Side-chain replacements in a minibinder against PTS sugar transporter subunit IIB

The target is subunit IIB of a PTS sugar transporter from Sporomusaceae, or possibly one domain of it. Its site consists of a largely hydrophobic helix face and the polar and charged residues around it. All structures and outcomes here are computed predictions, with no laboratory measurement behind them.

Target sequence: MSGIVLFRIDERLVHGQVVTAWLGHTQAEEIFVLDDATAQDSLLRSIVKMAVPPQVDVQIAAVEEAEELLAELEAEAKVMVVVKHPENARKILEQYRGAALEINMGNAGMAAGRNKLSSSVYLTETEVEELRRIESLGHAVYLQTVPGTERKSLSEALL

Starting binder, 64 residues: SELLEALRSVREMKAKNPSEKEFEEFVKREMPKIAAFIDSPEGREVAGELREVVEEYYREKAAQ

The binder meets the site with its second and third helices, covering target L43, L44, I47, M50 and A51. Each trial alters the best design so far, called the incumbent, and is compared with it.

Trial 1 makes E49G+E52W. Both binder glutamates form salt bridges with target R12, and E49 also lies against target H15. The variant is predicted to bind far more weakly than the incumbent. It cannot be placed reliably on the target, plausibly because both charge partners of R12 are gone.

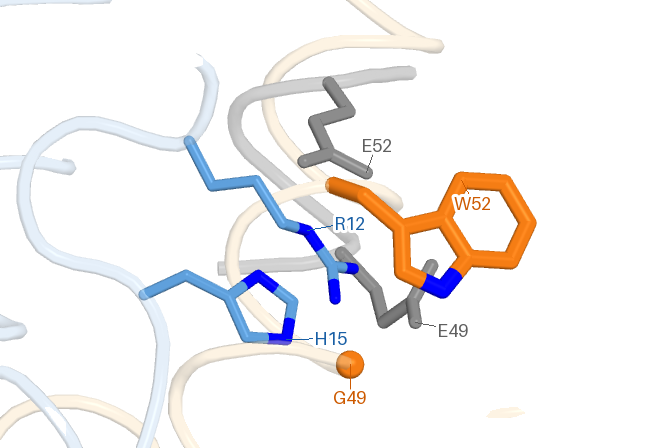
E49G+E52W overlaid on the earlier pose, with old side chains in gray, new ones in orange and target R12 and H15 in blue. In every panel, a dashed line is a polar contact in that particular model; the text goes by what most predictions agree on, which may be fewer bonds.

Trial 2 makes R44P+E49H+L50Q+Y58F. Binder R44 touches target G16, E49 pairs with target R12, L50 rests on target I47, and Y58 hydrogen-bonds to target D41. The modelled complex appears far less stable and has no well-defined arrangement. A proline within a helix, a lost hydrophobic contact and lost polar bonds could each contribute.

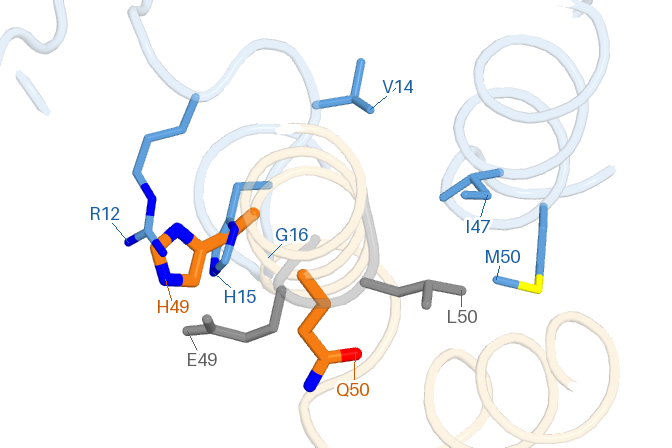
E49H and L50Q overlaid on the earlier pose, near target R12, H15, I47 and M50.

Trial 3 makes R44W, replacing the binder arginine that touches target G16. Predicted binding improves, and the variant becomes the incumbent. The tryptophan lies against target T20, A51, P53 and P54, and its broad ring probably buries this mostly nonpolar patch as a flexible, charged side chain cannot.

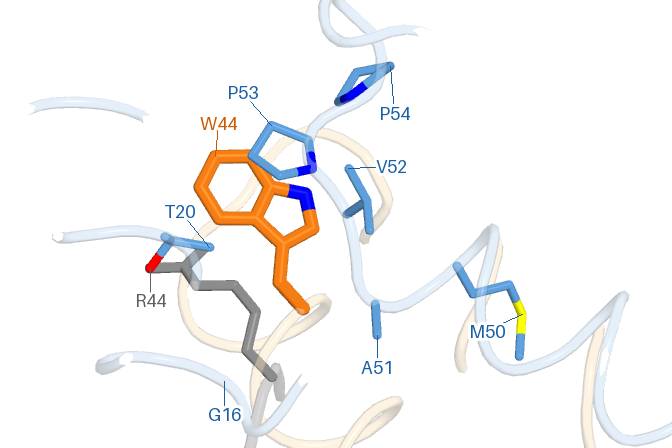
R44W with target G16, T20, A51, P53 and P54.

Trial 4 makes W44R+E52G, taking the tryptophan off that patch and removing the binder's salt bridge to target R12. The pair is computed to be strongly unfavorable, leaving no dependable pose. Because this variant is simply the starting design with E52G, the result suggests that E52 matters, through its charge or because glycine weakens the helix.

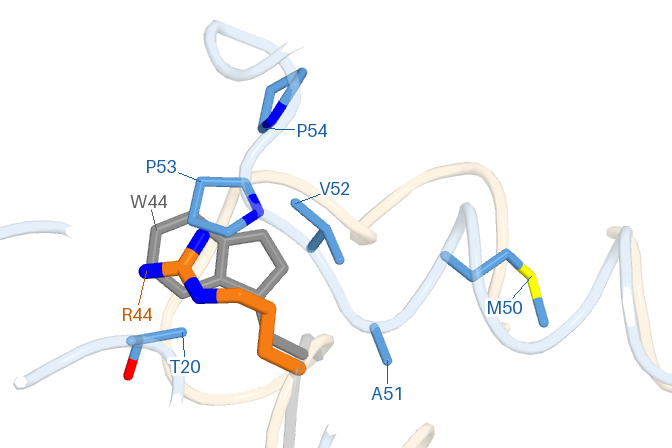
W44R overlaid on the earlier pose, near target T20, A51, P53 and P54.

Trial 5 makes E49K, at a binder glutamate that now only grazes target R12 and H15. Against the incumbent, the prediction is far worse. The lysine finds no lasting partner, and the binder loses some packing on target L43, I47 and M50. A positive charge near target R12 may be repelled even without direct contact.

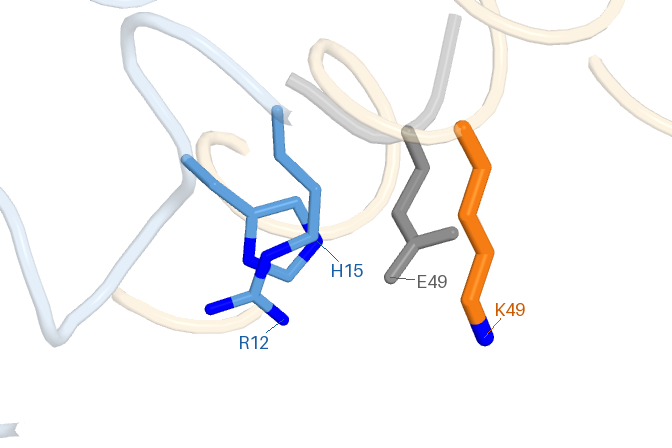
E49K with target R12 and H15.

Trial 6 makes R51F+E52D. Binder R51 hydrogen-bonds to the backbone of target R12, touches target L13, I47 and V48, and sits near the like charge of target K84, while binder E52 pairs with R12. The predicted interaction is much weaker than the incumbent's. The phenylalanine contacts target L13, T38, L44, I47 and V48, and the aspartate keeps the salt bridge. Packing shifts elsewhere, perhaps because the shorter acid pulls the helix out of place, but the two effects are not separated.

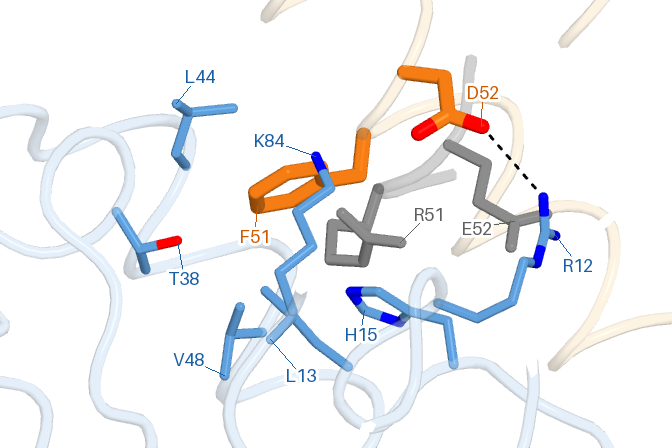
R51F+E52D with target R12, L13, T38, L44, V48 and K84.

Trial 7 makes A47M, where the binder alanine sits against target M50 and A51. The computed complex appears much less stable. The methionine also reaches target I47, but binder M31 loses target L43 and binder I34 loses target M50. The extra bulk probably props the second helix away from the site.

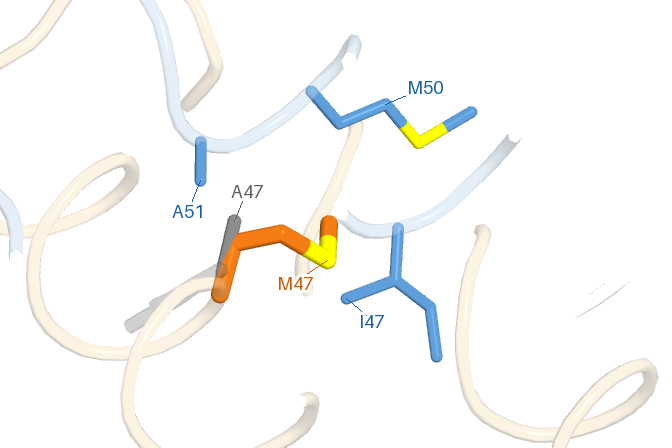
A47M with target I47, M50 and A51.

Trial 8 makes G48A+R51F. Binder G48 lightly brushes target V14 and A51, and binder R51 lies among target L13, I47 and V48 while bonding to the R12 backbone. The expected outcome for binding is an improvement, and both replacements are carried forward. The alanine touches target H15, and the phenylalanine again occupies the pocket of target L13, T38, L44, I47 and V48. An uncharged ring likely suits this pocket, and alanine may steady the helix. Since trial 6 shares R51F, the difference points to harm from E52D, help from G48A, or both.

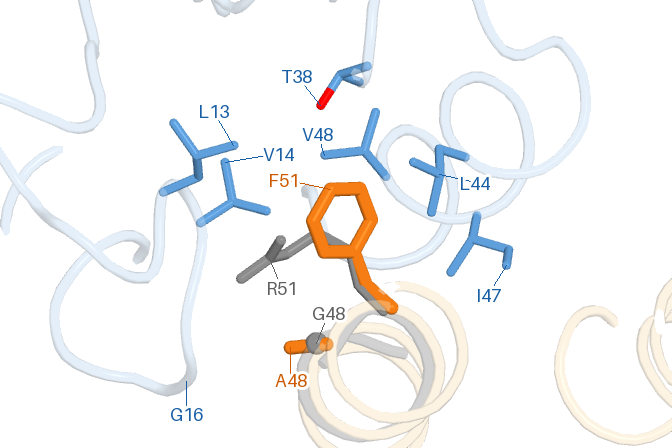
G48A+R51F with target L13, V14, T38, L44, I47 and V48.

Trial 9 makes I38A+W44F+E55L+Y58E. Binder I38 skims target P54, W44 covers the patch around target P53, E55 pairs with target K84, and Y58 bonds to target D41. The set is predicted to be strongly unfavorable. The smaller ring no longer reaches target T20, the leucine trades the salt bridge for contact with target L44, and the new glutamate sits near target D41. Charge repulsion and the lost contacts may all play a part.

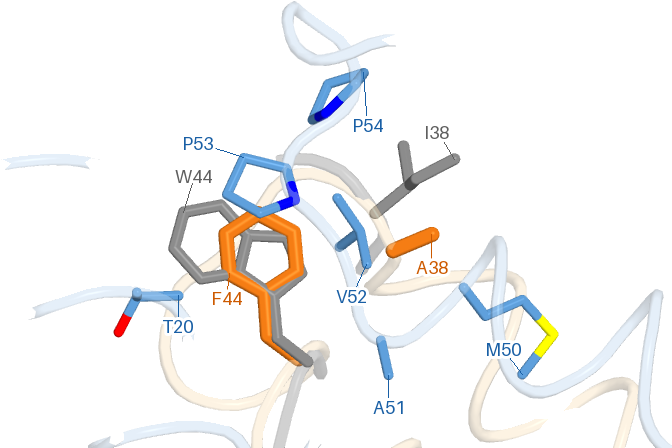
W44F and I38A with target T20, M50, A51, P53 and P54.

Trial 10 makes F51Y+V54F. Binder F51 fills the pocket beside target L13, and binder V54 rests on target L44 and I47. The variant fares far worse in the prediction, and its placement is uncertain. An added hydroxyl and a much larger neighbor may be more than this close-packed region can hold.

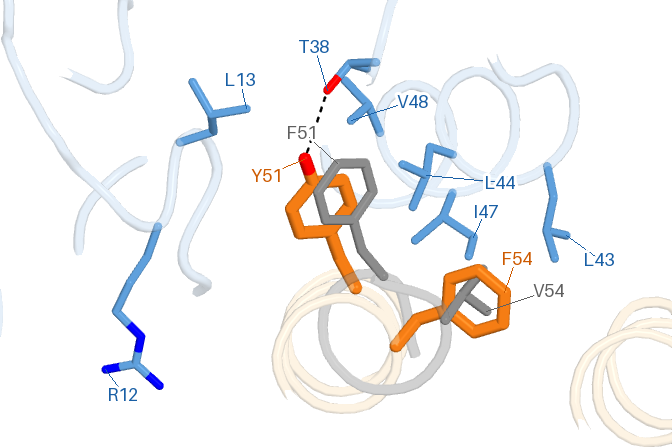
F51Y+V54F with target L13, T38, L43, L44, I47 and V48.

Trial 11 makes D39I+E45R+A47L+E55F. Binder D39 has marginal contact with target P54, as E45 does with target G16 and Q17. Binder A47 meets target M50 and A51, and E55 pairs with target K84. Modelled binding is far weaker, with no trustworthy contacts to inspect. Crowding at binder position 47 would agree with trial 7, although the lost salt bridge is another candidate.

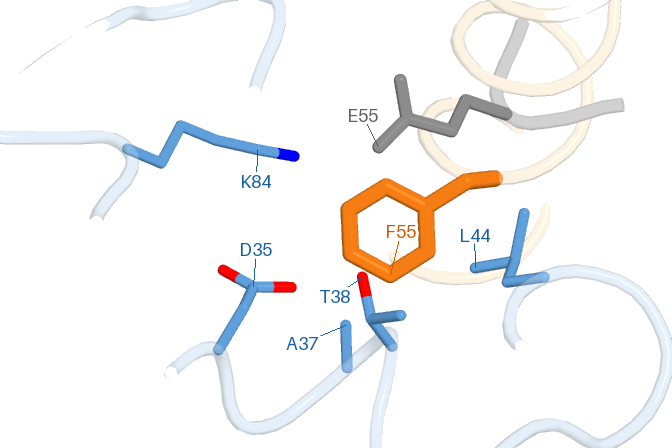
E55F with target D35, T38, L44 and K84.

Trial 12 makes E24R+K28Q+I38K+E60R. Binder E24 and K28 lean on target L43, with E24 also near target D41. Binder I38 skims target P54, and E60 has no regular partner. The predicted complex appears far less stable. None of the new side chains makes a firm contact, and binder Y58 loses its hydrogen bond to target D41, which suggests that this end of the interface loosens.

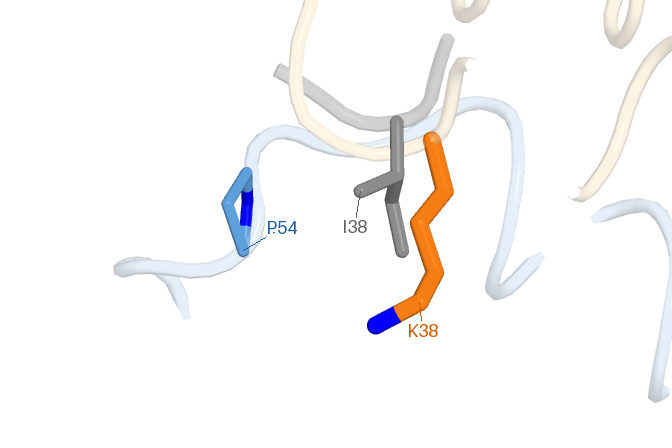
I38K with target P54.

Trial 13 makes S40T, in a binder loop position with no persistent target contact. Predicted binding declines sharply. The threonine also stays clear of the target, while packing on target L43 and M50 is redistributed. The contacts do not explain so large an effect.

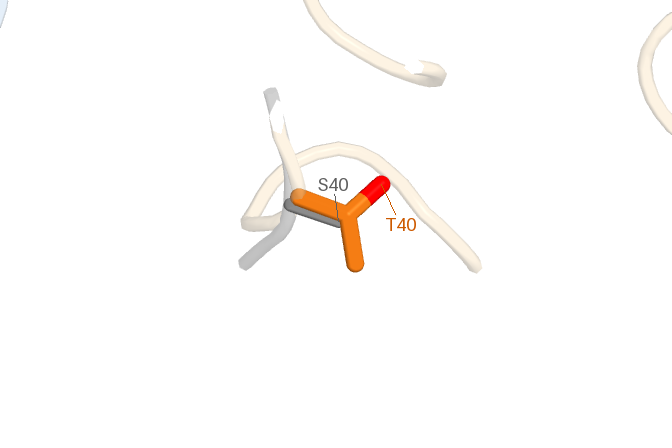
S40T with the old binder overlaid on the new pose and no target residue near enough to draw.

Trial 14 makes W44F+A47L+F51M+E52W. In order, the original binder residues engage the target's P53 patch, its M50 and A51, its L13 pocket and its R12. The combination is computed to be highly unfavorable, and no clear binding mode emerges. Smaller side chains at binder positions 44 and 51, crowding at 47 and the lost charge at 52 are all possible causes.

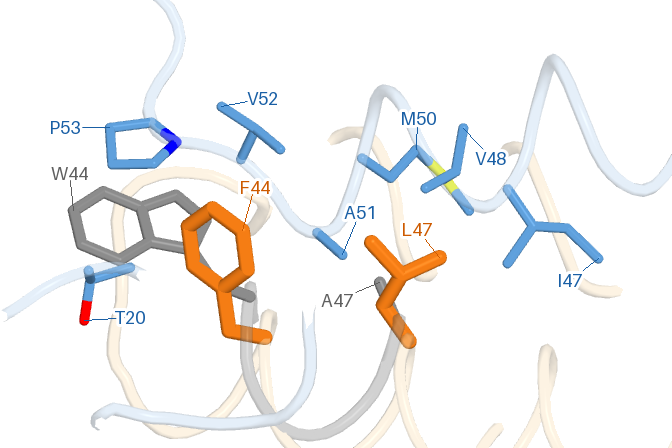
W44F and A47L overlaid on the earlier pose, near target T20, I47, M50, A51 and P53.

Trial 15 makes E45D, shortening a binder glutamate that only brushes target G16 and Q17. The prediction is worse than for the incumbent. The aspartate nevertheless hydrogen-bonds to both the side chain and the backbone of target Q17. These exposed bonds may not repay aspartate's lower preference for a helix.

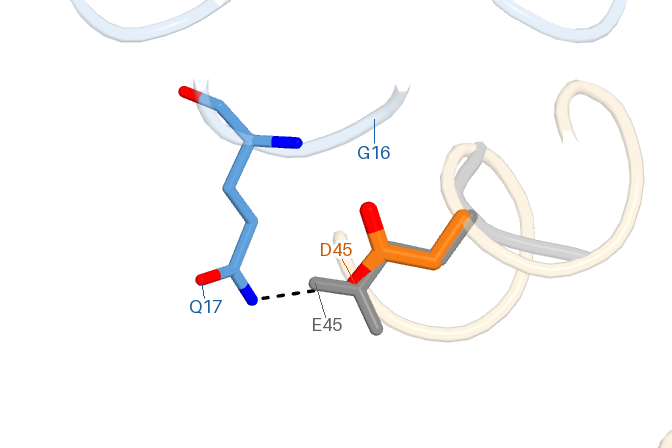
E45D with target G16 and Q17.

Trial 16 makes S9A+I38K+P41E+Y58R. Binder S9 and P41 have no consistent target contact, I38 skims target P54, and Y58 bonds to target D41 while touching target L44. The predicted interaction is stronger, and this variant becomes the incumbent. The arginine forms a salt bridge with target D41 and the glutamate lies against target Q17, whereas the alanine and lysine add no contacts. The new charge pair is a plausible contributor, but no replacement is tested alone.

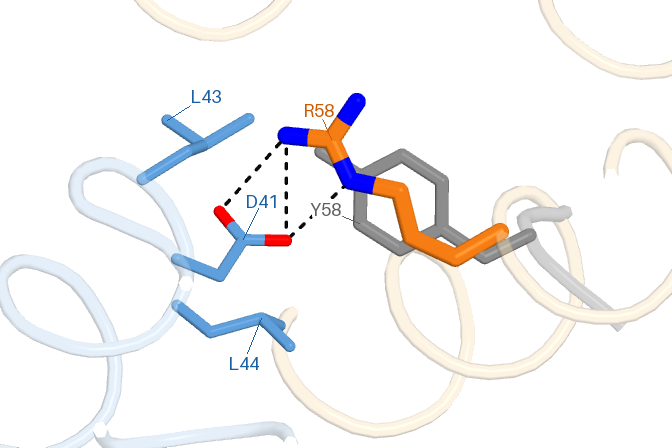
Y58R with target D41, L43 and L44.

Trial 17 makes F26L+R58K. Binder F26 does not regularly touch the target, and binder R58 pairs with target D41. The modelled complex appears about as stable as the incumbent, which is retained. The leucine stays out of the interface, while the lysine keeps the salt bridge and touches target L44. Either positive side chain therefore seems to serve.

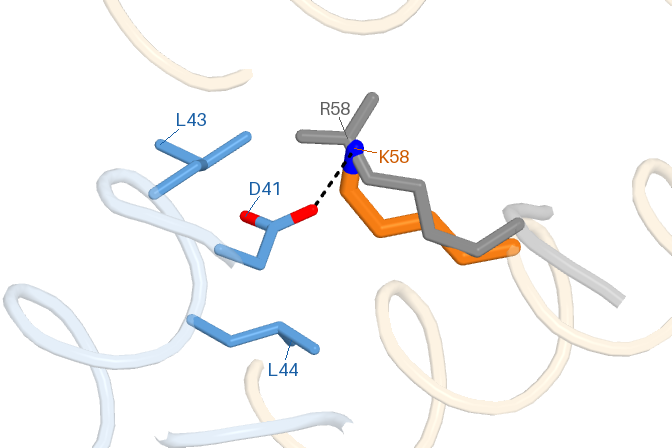
R58K with target D41, L43 and L44.

The best design overall is that of trial 16, which differs from the start by S9A+I38K+P41E+R44W+G48A+R51F+Y58R. It is predicted to bind far better than the starting design, and its interface is modelled with confidence.

Final binder: SELLEALRAVREMKAKNPSEKEFEEFVKREMPKIAAFKDSEEGWEVAAELFEVVEEYRREKAAQ

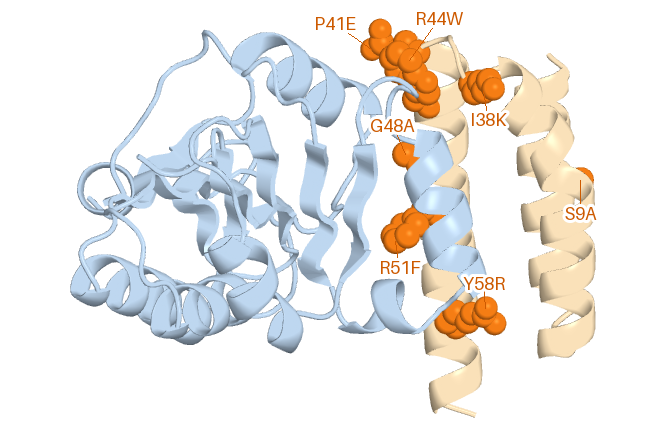
The whole final complex, with the target in pale blue, the binder in pale orange and side chains that differ from the start as orange spheres.

The predictions favor a binder with a closely fitted hydrophobic center. Tryptophan at binder position 44, the only replacement shown to help on its own, covers target T20, A51, P53 and P54. Phenylalanine at binder position 51 fills the pocket beside target L13 and is favored in the company of binder A48 and E52. Between the two rings, position 47 is best kept as small as alanine. Binder V27, M31, I34, L50 and V54 supply the nonpolar surface for the target helix from L43 to M50, with binder E24 and K28 also resting on L43.

Around this center, the predictions favor complementary charges: glutamate at binder position 52 for target R12, glutamate at 55 for target K84, and arginine or lysine at 58 for target D41, although most of this evidence comes from combined replacements. Glutamate is preferred over aspartate at binder position 45, beside target Q17. The clearest things to avoid in the binder are lysine at 49, bulk at 47 and threonine at loop position 40. Tyrosine at 51 together with phenylalanine at 54 is also disfavored, as is the combination that places an acid opposite target D41.